# Design review: a nanobody against a SUF system Fe-S cluster assembly protein

The surface this nanobody covers is built mostly from loops. It offers prolines, aliphatic side chains, exposed backbone groups and a patch of tryptophan and methionine near the C-terminus. It belongs to a SUF system Fe-S cluster assembly protein from Pseudomonadota.

Target sequence: MNETLTPYIKKPEGADDKPIESGARPRTPEELRPDIVDALRTVYDPEIPVNIYDLGLIYNFEIDEDYFVDVSMTLTAPGCPVAETFPGIVENAVKSVVGVSDARVELTFDPPWTMDNMSEEAKLELGMI

Starting nanobody (VHH, 119 residues): QLQLVESGGGLVQPGGSLRLSCEASGFTVSSRAMYWYRQAPGKQRELVAFILIFGFIYYADSVKGRFTISRDNAKNTVYLQMNSLRPEDTAIYYCVTTEGRGGGVTFYWGKGTPVTVSS

The two are predicted to dock like this:
Amino acid sequence: MNETLTPYIKKPEGADDKPIESGARPRTPEELRPDIVDALRTVYDPEIPVNIYDLGLIYNFEIDEDYFVDVSMTLTAPGCPVAETFPGIVENAVKSVVGVSDARVELTFDPPWTMDNMSEEAKLELGMI
Amino acid sequence: QLQLVESGGGLVQPGGSLRLSCEASGFTVSSRAMYWYRQAPGKQRELVAFILIFGFIYYADSVKGRFTISRDNAKNTVYLQMNSLRPEDTAIYYCVTTEGRGGGVTFYWGKGTPVTVSS
């Protein structure tokens, strides 16, 4: 049983305390981007203890006029067995953002991931710099 | 319980070599990411190298080309071959692994093995 190879969700302390924006004004796609990034930061790689956004696994995401989110992402290696489950976990995390209508994840290995994809914050946390 | 026991440290002259061993119990070294960290007196812990389950290997720039990480699955052991040692490699070296379960990541640290590089 490969329990250690399953991506997992780790919410930042206080995430559930975010005030819900009052009023009826719809947010623009640009206004949703920070919340989508926050959601992606809740998803952690099962081998490297870094969230997938700071690990550099998210190559791009786009939000259309209907608030549908297309995510392009990779994994640390092409043969990783989490490739079958990871897209669904990421889709669910993005769909949890208020204002997102739906999400789709496209997995790609071109270009391949490298350690240079990591944010400076992640490198500091791992003791690389 | 998961345990990591490092050995092979000691006193060595600059330019010398040491091979560190990390014997694991409670899990198979091929089933988890395995890391070497080091900490010199008065400094923060520094990631030296790691090896992932599917063979991806990382080395810190300060050791690249001099150190080699490897696994021996039959002995359930991870090695750090350290060549061309320098005084700045002086530190306590730690074998580390992680476990990801729902709700977070747990780090498991060995007791450490001291390495001194000195004339």

All structures and effects on binding described here are computed, not measured. Numbering runs sequentially along each chain and follows no antibody scheme.

In the starting model, the binder's CDR2 lies across target E47, I48, C80 and P81 and extends to target W113, M115 and M128. Binder Y35, Y37 and L47 hydrogen-bond to the target backbone at E47, L126 and G127, respectively, while CDR3 rests on target Y8 and P49. Each variant makes one replacement in the reference, meaning the best design so far, and is compared with it.

## CDR3 and the contacts around target E47 and G79

Introduced into the binder, E99V improves the predicted affinity and is carried forward. Neither glutamate nor valine at this CDR3 position holds a steady contact with the target, so the contacts do not explain the gain. Removing a charge or changing the loop's conformational preferences may contribute.

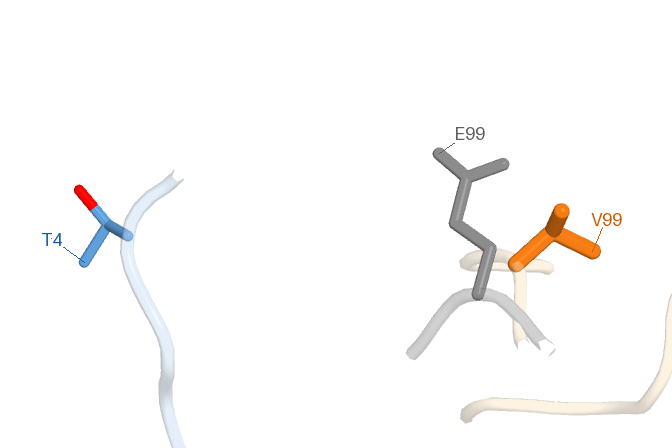
E99V near target T4, with the old side chain in gray, the new one in orange and the target residue in blue. Dashes in these pictures mark polar contacts in a single prediction; a bond that most other predictions lack is treated as absent in the text.

Once F54A is introduced, the nanobody is predicted to bind more tightly, and this variant becomes the reference. The CDR2 phenylalanine lies against target G79, C80 and P81, whereas alanine only grazes G79. Elsewhere, binder T98 gains a hydrogen bond to the backbone of target P46, and binder V105 trades target Y8 for P46. The ring may have kept the rest of the interface from settling, despite its own contacts.

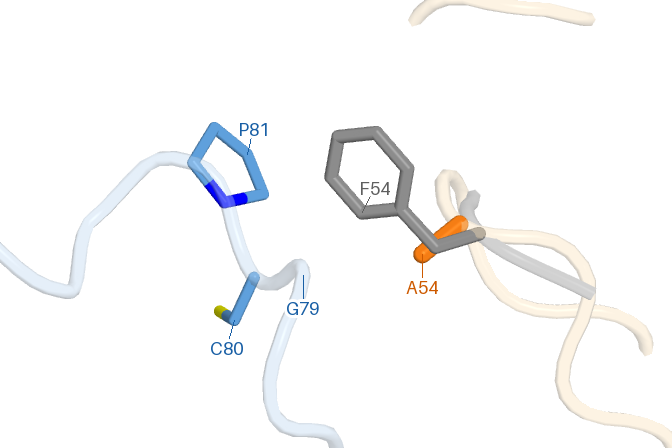
F54A beside target G79, C80 and P81.

Y35H is flagged as probably looser than the reference in the model. Histidine keeps this CDR1 position's hydrogen bond to the backbone of target E47 and adds contact with P49, but the binder shifts. CDR3 picks up target Y44, while binder Y37 and F107 both lose their interactions with target L126. Tyrosine may therefore help set the binder's orientation as well as supply a hydrogen bond.

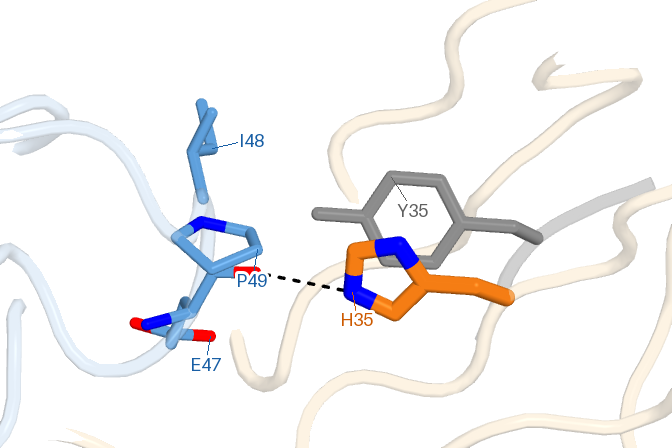
Y35H with target E47, I48 and P49.

Modelling F107L against the target places it about level with the reference, so F107 stays. This CDR3 phenylalanine touches target P49 and L126, and leucine retains only P49. A hydrophobic side chain that reaches the proline seems to be sufficient.

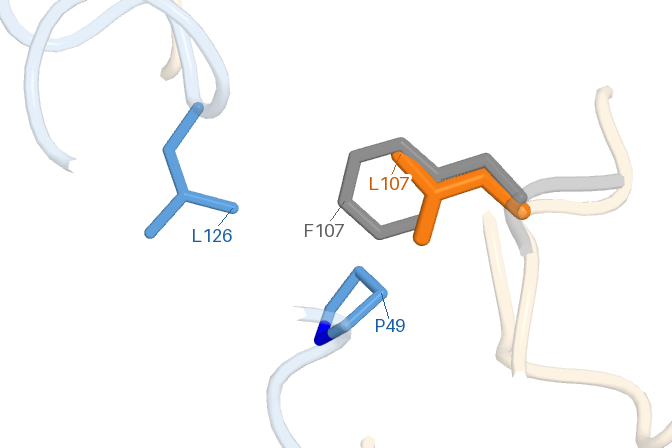
F107L with target P49 and L126.

## CDR2 against target I48, T76 and W113

Taken on its own, L52Y appears to disfavor binding strongly in the prediction. Leucine nestles against target E47, I48 and T76, but the tyrosine variant cannot be placed reliably, so its contacts are unknown. A plausible reading is that the site has no room for a long, rigid ring tipped with a hydroxyl.

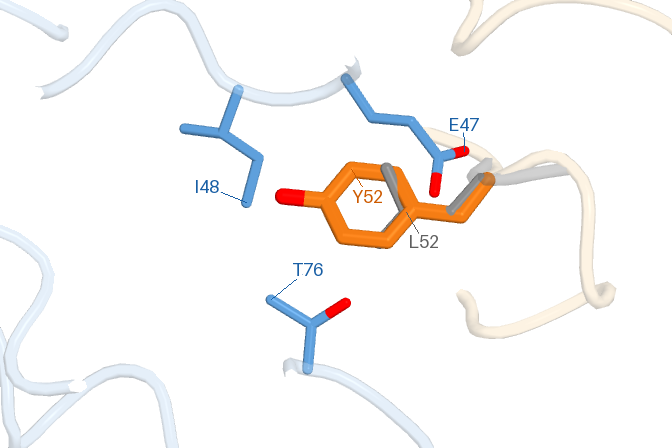
L52Y laid onto the earlier design's pose, with target E47, I48 and T76.

The likely effect of F56M is that modelled binding gets neither stronger nor weaker, and F56 is retained. Phenylalanine rests on target W113 in the reference. Methionine keeps that contact and also reaches target M115, while binder L47 meets target M128. The patch seems to accept either an aromatic or a flexible hydrophobic side chain, and the added contacts bring no clear benefit.

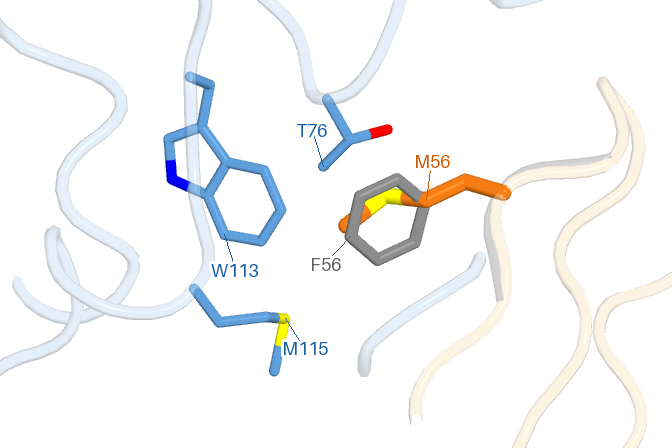
F56M with target T76, W113 and M115, the old binder laid onto the new pose.

Placed in the binder, L52F lowers the predicted affinity. Phenylalanine touches the same target residues as leucine (E47, I48 and T76), and binder V105 even gains packing and a backbone hydrogen bond with target Y8. The contacts alone do not account for the loss. With both aromatic replacements faring worse, the likeliest inference is that leucine's size and shape fit better.

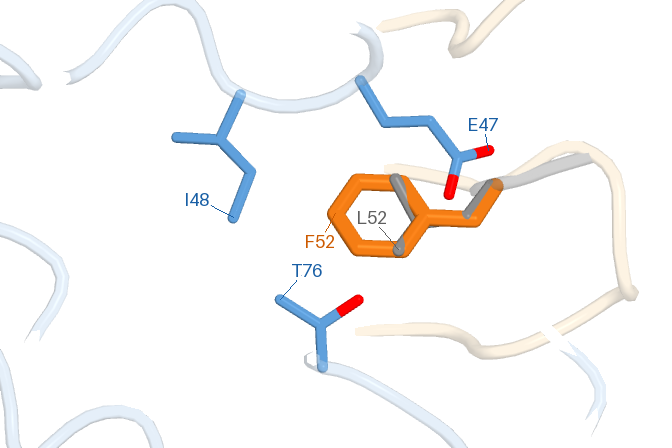
L52F with target E47, I48 and T76, the old binder superimposed on the new pose.

## The end of CDR3 near target P49

With F107V in place, the nanobody is expected to be a weaker binder. Valine holds neither of phenylalanine's contacts, with target P49 and L126, and a new hydrogen bond from binder T98 to the backbone of target E47 does not compensate. Since leucine is tolerated and still reaches P49, valine is probably too short.

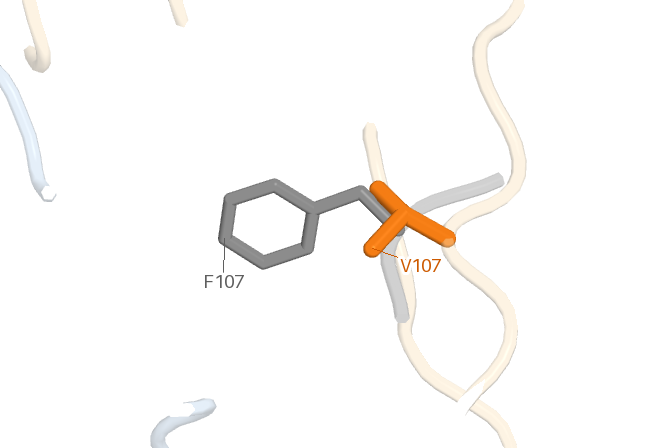
F107V, the old binder laid onto the new pose, with no target residue close enough to be drawn.

T106F comes out as probably indistinguishable from the reference in predicted binding and is not carried forward. Neither side chain engages the target steadily, although neighboring binder V105 gains contact with target Y8. Hydrophobic bulk seems to add little where it has no partner.

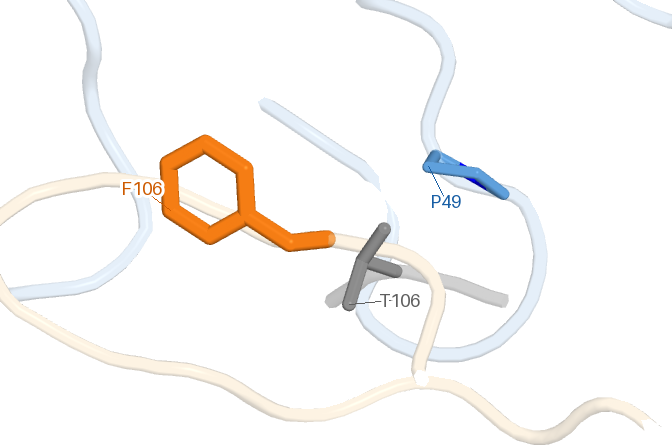
T106F near target P49.

## CDR2 between target I48 and M115

The prediction for F50M places it above the reference, and it joins E99V and F54A in the new reference. Phenylalanine contacts target M115, whereas methionine spans both M115 and I48. Binder V105 also gains contacts with target L5 and Y8. A flexible, unbranched side chain may fit between the two hydrophobic residues better than a flat ring, though the change at CDR3 could share in the effect.

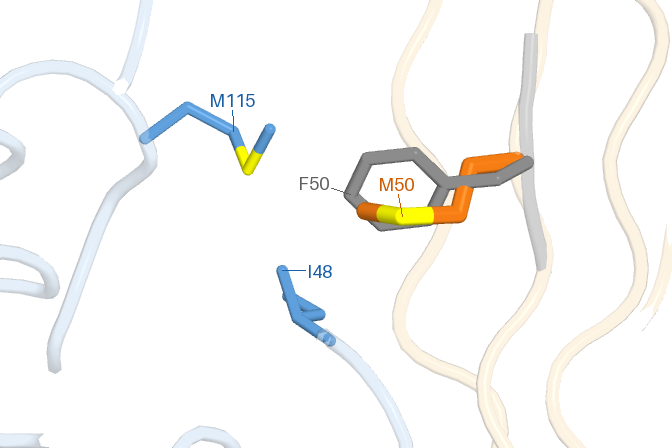
F50M with target I48 and M115, the old binder overlaid on the new pose.

## The flanks at target Y8 and M128

By itself, G103I appears to disfavor binding in the model. Isoleucine, like the CDR3 glycine it replaces, only brushes target Y8. A salt bridge forms between binder R32 and target E3, but binder V105 loses target L5. The larger side chain gains no real packing and may restrict a loop that relies on glycine's backbone freedom.

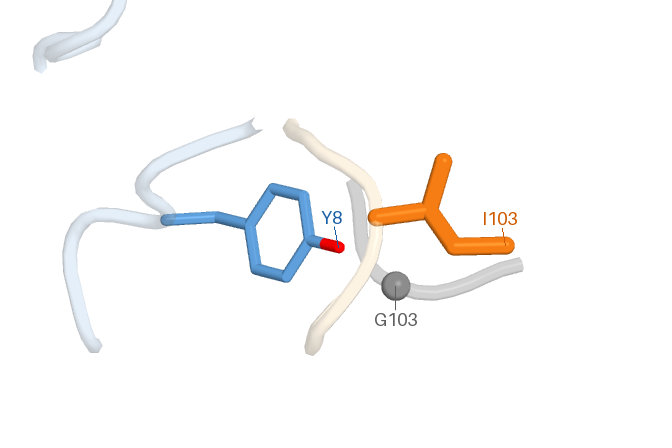
G103I beside target Y8.

The expected effect of V105Y is that binding gets much weaker. This CDR3 valine sits against target L5, Y8 and P46. Tyrosine gives up L5, keeps the other two, adds target Y44 and P49, and hydrogen-bonds to the backbone of target D45. However, the binder moves and its F107 loses target L126. The ring seems to win its local contacts at the expense of the overall fit.

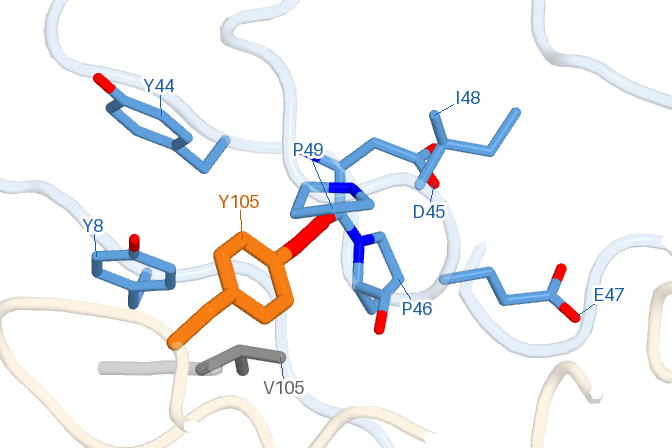
V105Y with target Y8 and the stretch from Y44 to P49.

Introduced into CDR2, Y58R severely compromises the predicted affinity. Tyrosine lies against target M115 and M128, and with arginine the model finds no dependable arrangement of the complex. Methionines pack well against aromatic rings, so a charged, flexible side chain is probably a poor partner for this nonpolar patch.

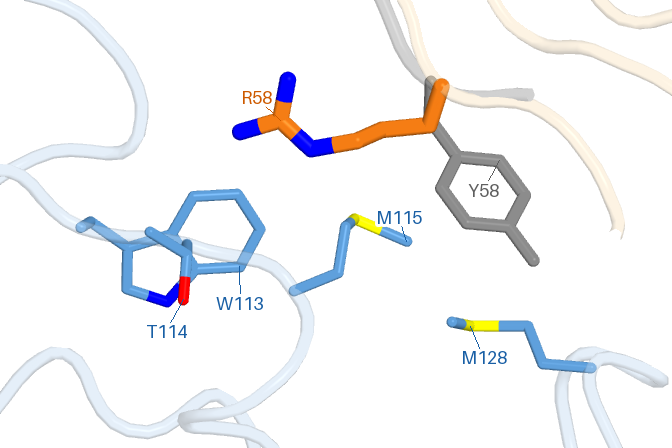
Y58R with target W113, T114, M115 and M128.

Once G104M is introduced, the nanobody is predicted to bind more weakly. Glycine at this CDR3 position makes only glancing contact with target Y8. Methionine packs against both Y8 and target K10, but binder V105 again loses target L5. As at position 103, replacing glycine may disturb the way the loop presents V105.

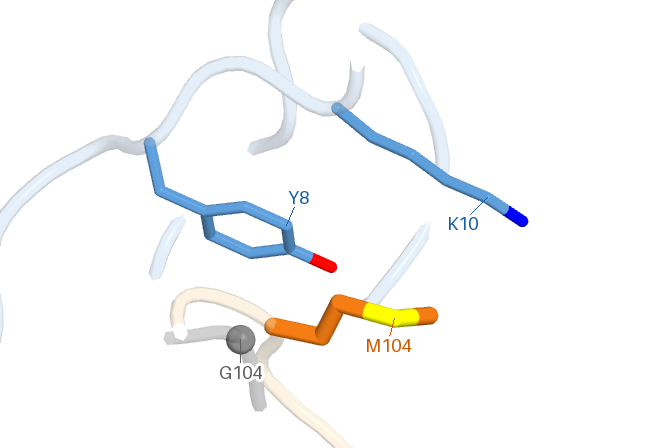
G104M with target Y8 and K10.

## CDR1 and the target loop around G79

G26N is flagged by the prediction as probably looser than the reference. Neither residue at this CDR1 position has a lasting target contact, and target L5 exchanges binder V105 for I53 as a partner. No direct contact explains the result, though an indirect effect on loop shape is possible.

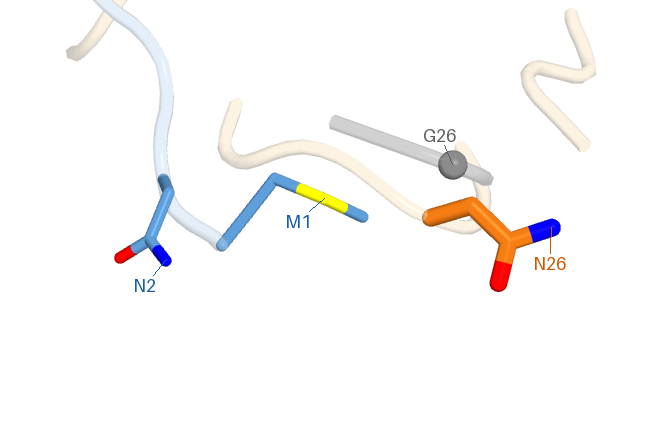
G26N near target M1 and N2.

Modelled against the target, A54N falls below the reference. In the current reference, this CDR2 alanine rests against target G79, whereas asparagine contacts target A77 instead. Alanine outranks both phenylalanine and asparagine, which suggests that a small nonpolar side chain best suits the close approach to this loop.

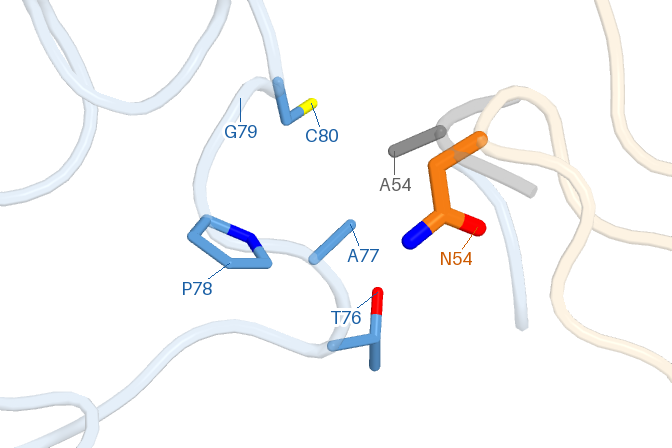
A54N with target T76, A77, P78, G79 and C80.

## The whole interface

The best design of the series carries F50M, F54A and E99V. It ranks far above the start in predicted binding, and its interface is modelled with confidence.

Final sequence: QLQLVESGGGLVQPGGSLRLSCEASGFTVSSRAMYWYRQAPGKQRELVAMILIAGFIYYADSVKGRFTISRDNAKNTVYLQMNSLRPEDTAIYYCVTTVGRGGGVTFYWGKGTPVTVSS

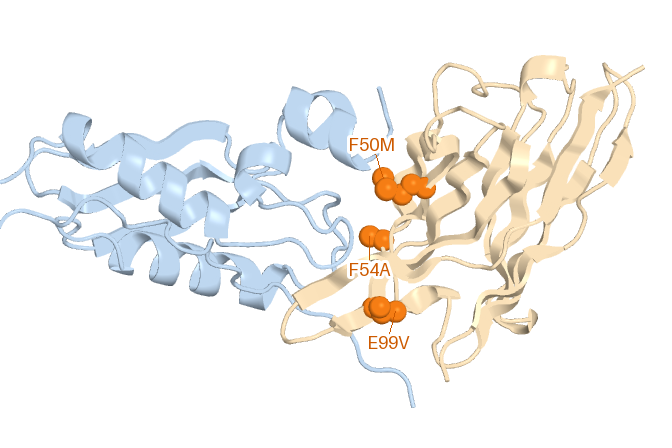
The final complex, with the target in pale blue, the binder in pale orange and the side chains changed by F50M, F54A and E99V as orange spheres.

The predictions favor a mostly hydrophobic interface anchored by hydrogen bonds to the target backbone. Binder Y35, Y37 and L47 supply those bonds at target E47, L126 and G127, and tyrosine is preferred to histidine at 35.

CDR2 carries much of the packing. The favored side chains are a flexible methionine at 50 between target I48 and M115, leucine at 52 against target E47, I48 and T76, and a small alanine at 54 beside target G79. Binder I53, which is never varied, engages target E47 and P81. Position 56 accepts phenylalanine or methionine against target W113, while tyrosine is strongly preferred to arginine at 58, against target M115 and M128.

In CDR3, the predictions favor valine over glutamate at 99, a compact valine at 105 against target L5, Y8 and P46, and a hydrophobic residue at 107 long enough to reach target P49. They argue against aromatic rings at binder positions 52, 54 and 105, a positive charge at 58, and the tested replacements of the glycines at 26, 103 and 104. On this surface, they favor side chains that fit the existing pose over those that simply touch more of the target.